We started from an 80-residue helical minibinder, set against a PAS domain-containing protein from an unclassified Trichocoleus. Every structure and binding outcome here was computed from a model, not measured.

The target sequence: MMTLQELTTTTDVPVLITDHQGFITFVNSAFQATFGWQSEEILGQPLTVVIPTSYHDSHHLGFARFTLTEQPTIMNHPLRLMAVTQDGREILSEHFITAEQQLGQWMFGAILRPLES

The starting binder: SREERVRELAERIMAVIAYLGLNPPDEVDRLLRDYLKRLARGEEEISDEEFLRRIREAGGEEYDSFIDFLREELREFRRQ

In silico complex, binder last:
Amino acid sequence: MMTLQELTTTTDVPVLITDHQGFITFVNSAFQATFGWQSEEILGQPLTVVIPTSYHDSHHLGFARFTLTEQPTIMNHPLRLMAVTQDGREILSEHFITAEQQLGQWMFGAILRPLES
Amino acid sequence: SREERVRELAERIMAVIAYLGLNPPDEVDRLLRDYLKRLARGEEEISDEEFLRRIREAGGEEYDSFIDFLREELREFRRQ
Repeated sequence: MMTLQELTTTTDVPVLITDHQGFITFVNSAFQATFGWQSEEILGQPLTVVIPTSYHDSHHLGFARFTLTEQPTIMNHPLRLMAVTQDGREILSEHFITAEQQLGQWMFGAILRPLES
Repeated sequence: SREERVRELAERIMAVIAYLGLNPPDEVDRLLRDYLKRLARGEEEISDEEFLRRIREAGGEEYDSFIDFLREELREFRRQ
């Protein structure tokens, strides 16, 4: 089980972390090398820059009021999503998500593992 | 227990909705809450695929990735 703090020390797989509004607060070197983003280009940007979706309001959690805990949420199955590189290519990737609620707000970490290369 | 497993599923659902940046309309929110409550009690009135179809109808194409995720979670839930 990996916490958000442990993700910040992970070096061998692409990692990103977002705040409660879905803005990227951390990327590791593996993420930058794999997807071509430099940290100054991607820090502070919304997660949707990397993950193409049709919806852009990531701070709304309409269903989240159903059940909340302070313990990390560990995904049993990754999401299979396209991740967008800095030069605009889409790479199908597995997204293993950790979510923690800290001080009443969700924060998200993900390991992004490319499936095609 | 089944109730604990559904609570864990609900937590994963909430995390994915947030990660994808989705803002469920009232009908999607109601469909999710109702289905999970019935699932916890073993009282489902519709199949998993009909449930997912209703989510897609109410939420539109932006829910396709969420629906794929949810389909796999429900398959795993029923294997246990």

The binder's first helix lay along a largely hydrophobic surface, with its Y19 nestled among the target's L47, I51, L79, L81, H95, I97 and A110. Its fourth helix met the target loop carrying M75 and H77. Each round mutated the best design so far.

## Round 1: G21E and N23D

We began with G21E and N23D, in the loop after the binder's first helix. G21 had grazed the target's Y55 and S58, while N23 had no steady partner. Computed binding went down sharply. The model could not place the binder reliably, perhaps because this turn needed glycine's small size and flexibility.

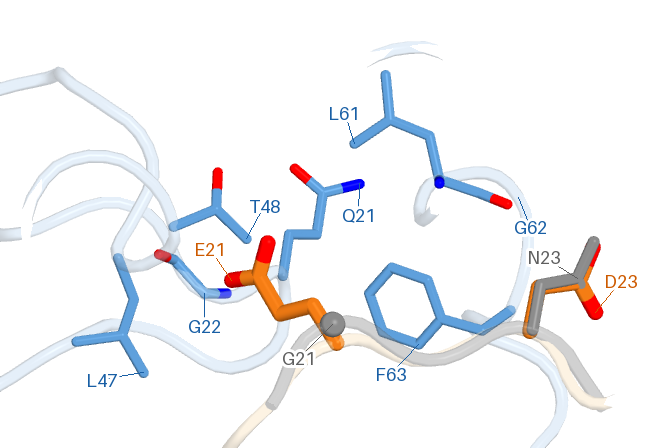
G21E and N23D near the target's L47, T48 and F63, with old side chains gray, new ones orange and target residues blue. Dashes in these pictures mark polar contacts in a single prediction; the text follows the consensus of the predictions, so the two can differ.

## Round 2: N23E and P24N

In the same loop, N23E and P24N replaced residues with no lasting target contact. The pair was predicted to be harmless, though no improvement, and was not kept. E23 only brushed the target's H60, and N24 stayed free. Since position 23 accepted an acid, G21E looked the likelier culprit in the first round.

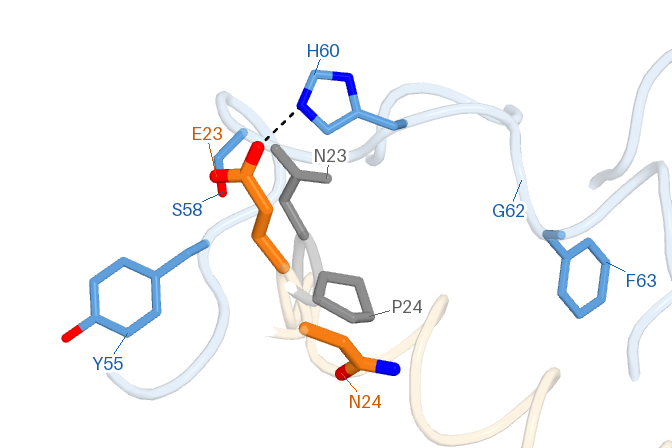
N23E and P24N with the target's Y55, S58 and H60.

## Round 3: M14W and Y19V

M14W and Y19V changed the first helix. M14 had rested on the target's F63, F66 and T67, and Y19 had hydrogen-bonded to the target's H95 within its pocket. This was a far poorer predicted binder, with no dependable pose. Valine was probably too short for the pocket, though the bulky tryptophan may have contributed.

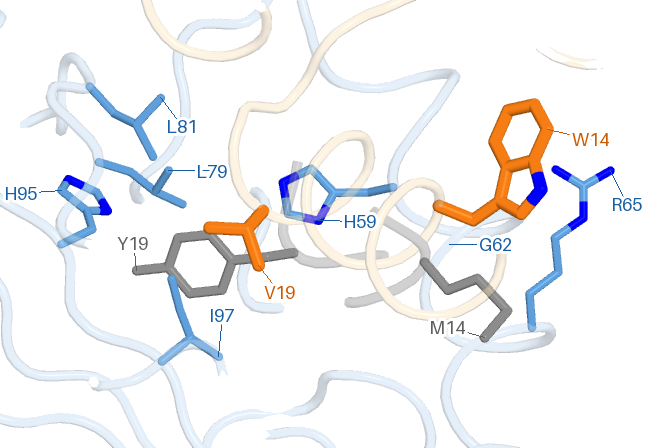
M14W and Y19V with the target's L79, H95 and I97.

## Round 4: R12Y and Y19F

R12Y replaced an arginine lying against the target's M75, and Y19F removed the hydroxyl that bonded to its H95. The modelled interaction got much weaker, and no clear placement emerged. That hydroxyl may have mattered, but its loss could not be separated from the new ring at position 12.

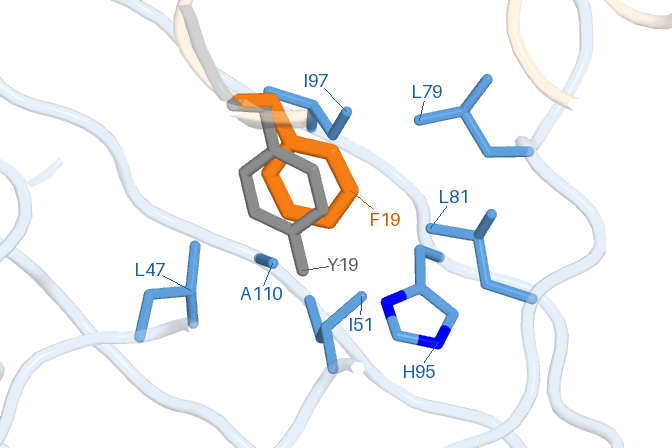
Y19F, laid onto the earlier pose, among the target's L47, H95 and I97.

## Round 5: L20D and R33K

Next came L20D and R33K, at residues that had touched the target's L81 and F66 respectively. They were predicted to be very harmful, leaving the pose uncertain. Lysine preserved arginine's charge, so the likelier problem was aspartate facing a greasy leucine.

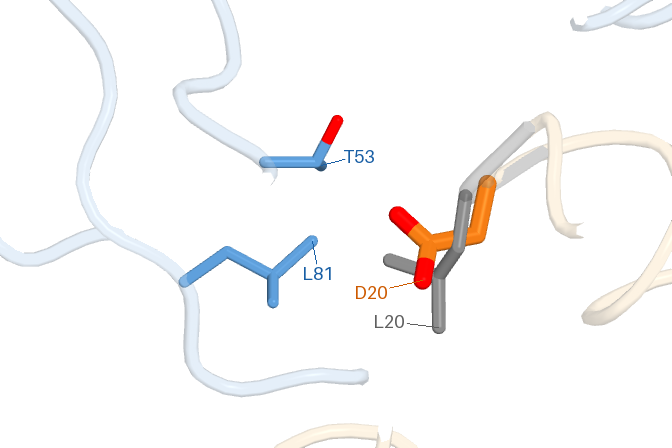
L20D, overlaid on the earlier pose, beside the target's T53 and L81.

## Round 6: G21Y and L31I

G21Y enlarged the glycine near the target's Y55 and S58, while L31I changed a second-helix residue with no regular target partner. The variant was less likely to bind, by the model. With no trustworthy pose, contacts could not explain why, though losing glycine was again a suspect.

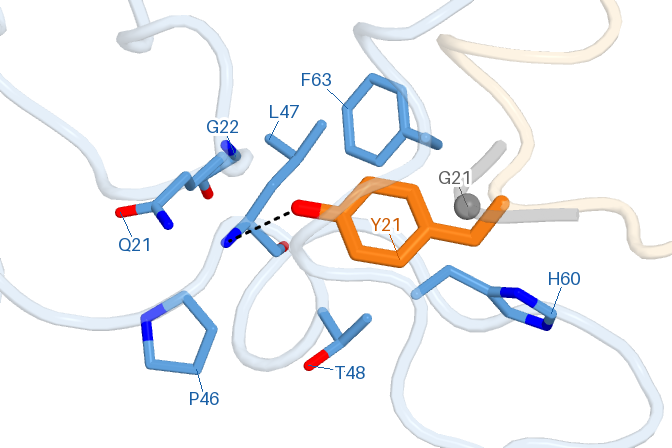
G21Y with the target's L47, H60 and F63.

## Round 7: V16I and E73P

V16I altered a contact with the target's L79, and E73P replaced a glutamate hydrogen-bonded to its H77. Computed binding went down steeply, and the binder found no settled position. Proline could not make that bond and may also have distorted the fourth helix.

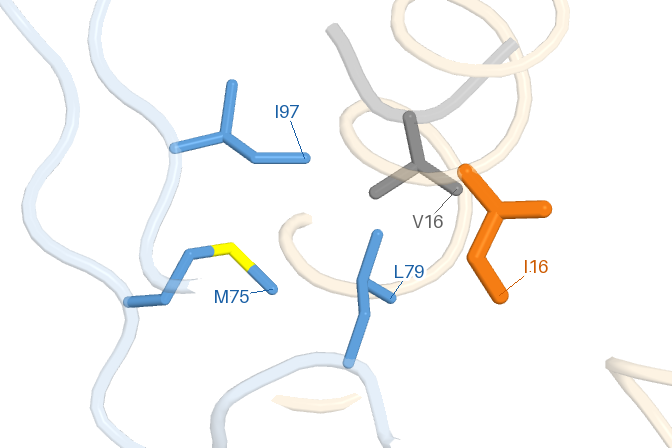
V16I beside the target's M75, L79 and I97.

## Round 8: A15L and F69W

A15L and F69W both added bulk. A15 had only just reached the target's T73, A99 and F108, while F69 had sat against its M75 and L79. The modelled interaction got much stronger, and this became the best design so far.

The pose shifted. L15 now fitted against the target's F66, T73, I97, T98, A99 and F108. W69 kept its predecessor's partners and added the target's H77, hydrogen-bonding to its backbone. The binder's E73 also reached that backbone, and its R12 met the target's I74, although its A18 left the target's F108. Leucine plausibly filled an empty hollow, while tryptophan supplied a ring NH that phenylalanine lacks. Either or both could have driven the gain.

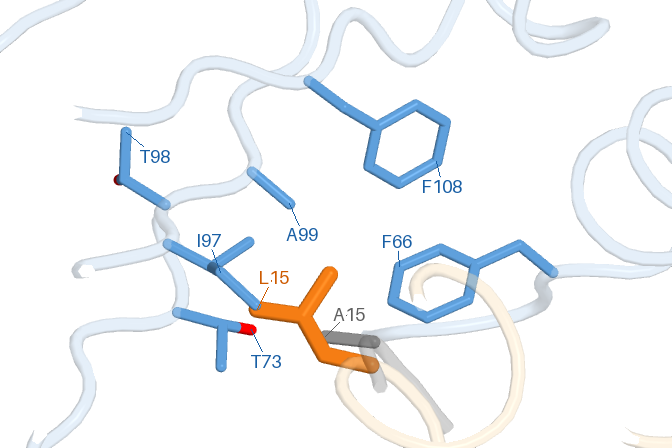
A15L among the target's F66, T73, I97 and F108.

## Round 9: F66D and E73K

F66D and E73K fell in the fourth helix. The binder's own F66 had skimmed the target's L79, and E73 had bonded to the side chain and backbone of the target's H77. The result was a far poorer predicted binder that could not be placed with confidence. Lysine could not accept hydrogen bonds as glutamate did, and losing phenylalanine may have loosened the binder's fold.

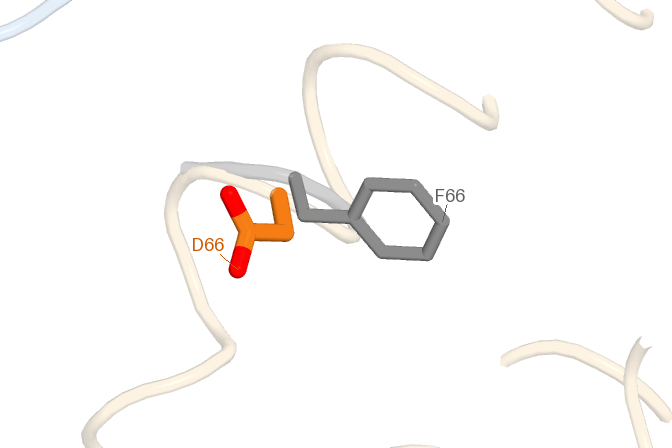
The binder's F66D, laid onto the earlier pose, with no target residue close enough to draw.

## Round 10: S65V and E73K

E73K again replaced the partner of the target's H77, now alongside S65V, at a serine bonded to the backbone of the target's R80. The pair was predicted to be very harmful, and the pose was unresolved. Suspicion fell on the recurring lysine, although it was never tested alone.

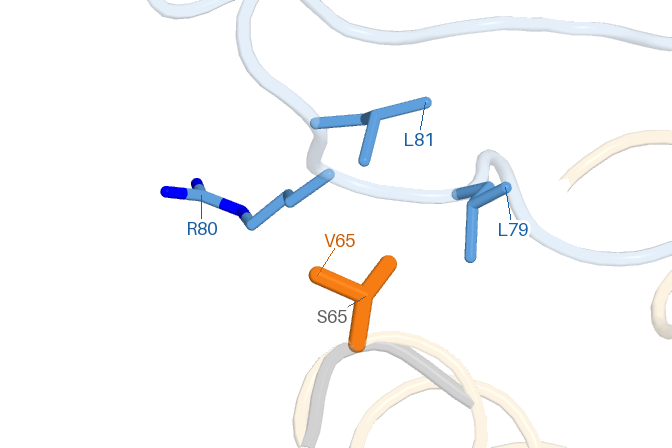
S65V, overlaid on the earlier pose, near the target's L79, R80 and L81.

## Round 11: Y19L and G21I

With Y19L and G21I we returned to the pocket. Y19 had hydrogen-bonded to the target's H95 and, through its own backbone, H59; G21 had lightly touched the target's Y55 and H59. Computed binding went far down, without a reliable pose. Leucine's hydrophobicity may not have replaced tyrosine's reach and hydroxyl, or isoleucine may have strained the turn.

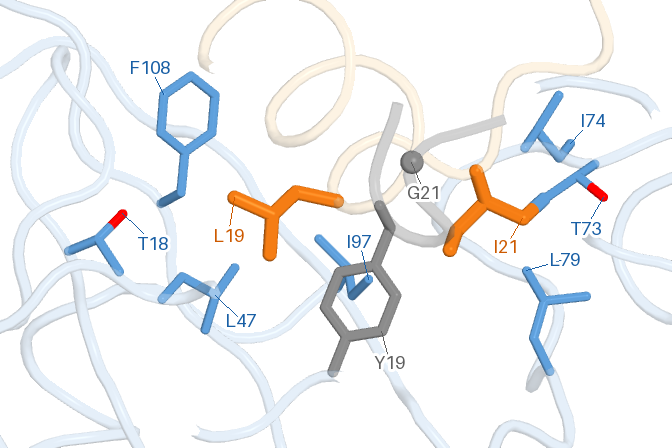
Y19L and G21I with the target's L47, L79 and I97.

## Round 12: M14R and E62S

M14R replaced a methionine that by now only grazed the target's F66, and E62S a glutamate with no steady contact. This was a better predicted binder, and both mutations were carried forward. The new contacts were light: R14 with the target's F66 and T67, and S62 with its S54, Y55 and H56. They did not clearly explain the gain.

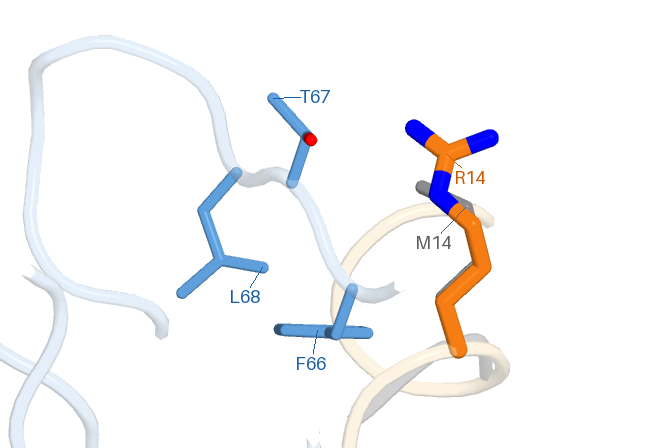
M14R beside the target's F66, T67 and L68.

## Round 13: L20I and S65P

Then came L20I and S65P. L20 had leaned on the target's Y55, L79 and L81, while S65 had hydrogen-bonded to its Y55 and R80 backbone. The modelled interaction got stronger, making this the best design so far.

I20 kept the target's Y55 and L79, and P65 took over its L81. The binder's S62 settled against the target's Y55, while its Y19 lost the target's I51. Better nonpolar fit may have outweighed the serine's lost hydrogen bonds.

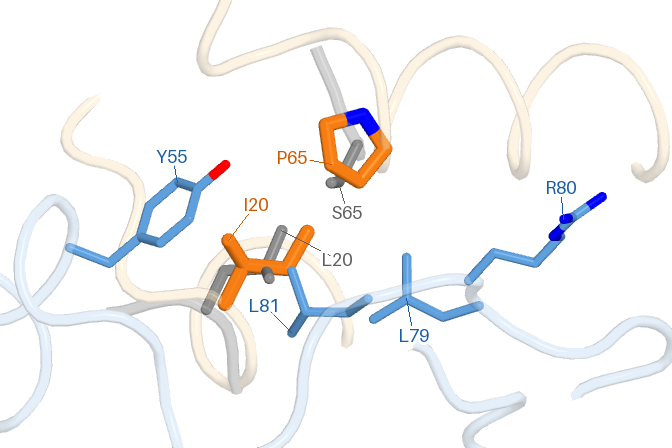
L20I and S65P with the target's Y55, L79, R80 and L81.

## Round 14: R12I and L15F

R12I and L15F revisited the first helix, where R12 had covered the target's T73, I74 and M75, and L15 its F66, T73, I97 and F108. Computed binding stayed about level, so neither was kept.

I12 met the target's P72, T73, M75 and I97, and F15 its F63, F66, I97, T98 and F108. Contacts elsewhere were traded too, with the binder's E11 moving from the target's T69 to P72. Gains and losses apparently cancelled.

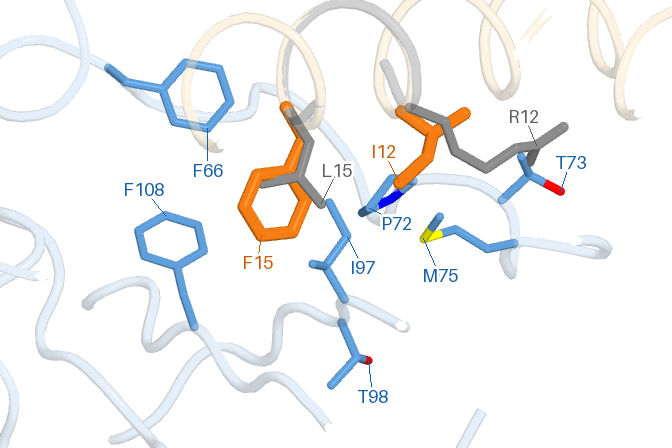
R12I and L15F among the target's F66, P72, M75 and F108.

## Round 15: S62F and E73Q

S62F replaced a serine against the target's Y55, and E73Q neutralized a glutamate bonded to the backbones and side chains of its N76 and H77. The pair was predicted to be harmful. F62 held on to the target's Y55, but Q73 retained only a bond to its N76, and the binder's E76 lost the target's H77. That thinner network was the likely cost, despite a new salt bridge from the binder's R7 to the target's E70.

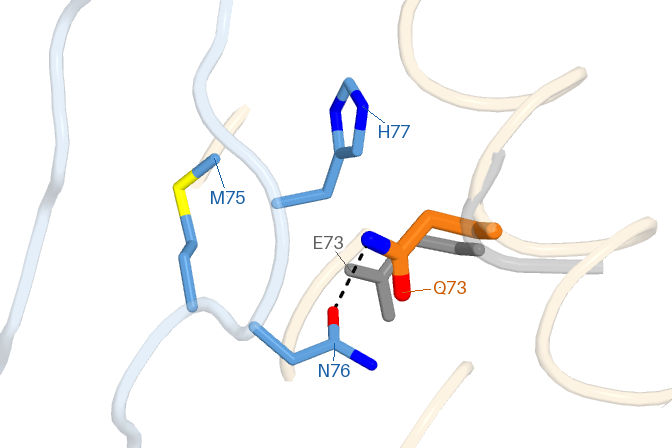
E73Q beside the target's M75, N76 and H77.

## Round 16: L15A and A18G

L15A and A18G shortened two side chains. L15 had occupied the hollow by the target's I97 and F108, and A18 had rested on its G62, F63 and F66. By the model, binding became much less likely. A15 merely brushed the target's F66 and T73, and G18 its F63. Lost hydrophobic burial probably hurt, and glycine may also have destabilized the helix.

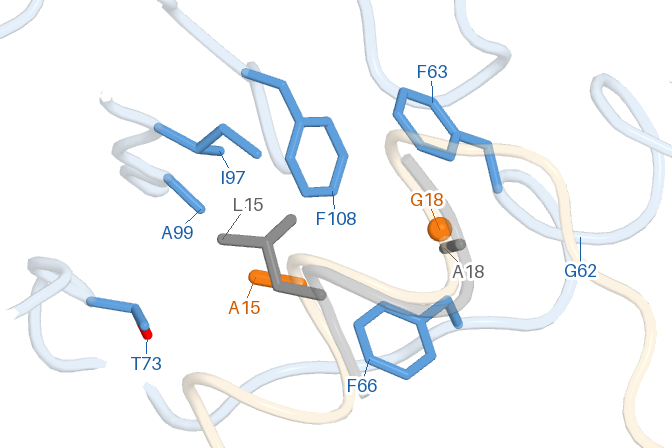
L15A and A18G with the target's F63, F66, I97 and F108.

## Round 17: Y19W and G21L

Y19W enlarged the ring lying among the target's L47, L79, H95, I97 and A110, and G21L replaced a glycine whose backbone bonded to its S58. The modelled interaction got far weaker. W19 still bonded to the target's H95 but lost its L79 and H59, while L21 met its T48 and I51 instead of S58. The added bulk may have pushed this segment out of place.

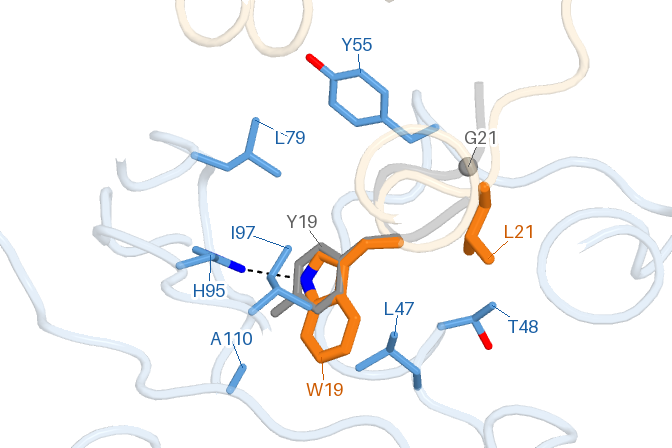
Y19W and G21L with the target's L47, T48, H95 and I97.

## Round 18: Y19S and S62I

Y19S changed the same pocket tyrosine, and S62I a serine whose backbone bonded to the target's Y55. Computed binding went down heavily. S19 reached only the target's I97, and I62 touched its Y55 without the bond. A hydroxyl on so short a side chain apparently could not stand in for tyrosine.

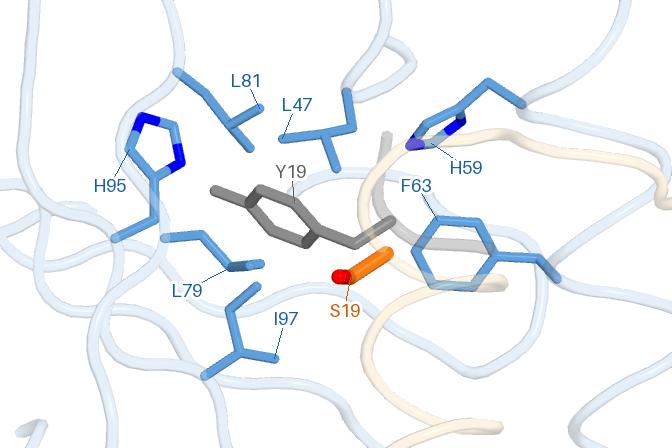
Y19S among the target's L47, L79, H95 and I97.

## Round 19: Y19G and S62V

Y19G removed the side chain bonded to the target's H95, while S62V altered the contact with its Y55. This was a much poorer predicted binder. G19 scarcely met the pocket, V62 lay against the target's Y55 and S58 without a hydrogen bond, and the binder's E73 lost the backbone of the target's H77. The emptied pocket was probably the main cause.

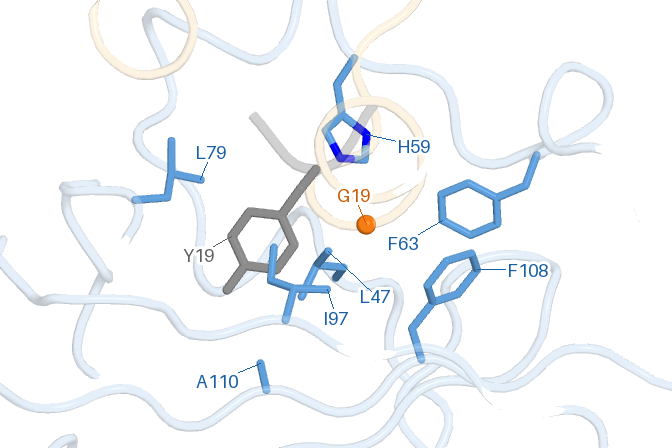
Y19G with the target's L47, F63, I97 and F108.

## The best design and its lessons

The best design overall came from round 13. It carried M14R, A15L, L20I, E62S, S65P and F69W, and was a far better predicted binder than the start, with a confidently modelled interface.

Its sequence: SREERVRELAERIRLVIAYIGLNPPDEVDRLLRDYLKRLARGEEEISDEEFLRRIREAGGESYDPFIDWLREELREFRRQ

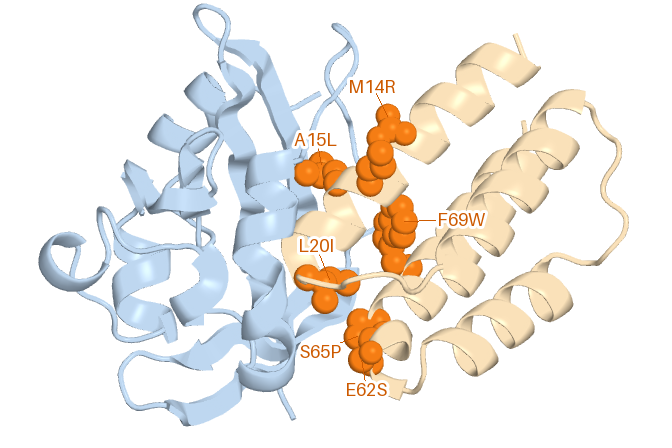
The whole final complex, with the target pale blue, the binder pale orange and side chains that differ from the start as orange spheres.

So what did this target want? Mutations always came in pairs, so each single-position lesson is an inference. On the binder's first helix, the predictions favored tyrosine at 19, filling the pocket and bonding to the target's H95. Around it they favored a sizeable hydrophobic residue at 15, leucine or possibly phenylalanine, with alanine at 18, aliphatic side chains at 16 and 20, and glycine in the turn at 21.

On the fourth helix, they favored tryptophan at 69 and glutamate at 73, hydrogen-bonding to the target's loop around H77, along with serine at 62 against its Y55 and proline at 65 against its L81.

The changes to avoid, by these predictions, were replacing the binder's Y19 or G21, shrinking 15 and 18 together, putting an acid at 20 or 66, and giving up the glutamate at 73.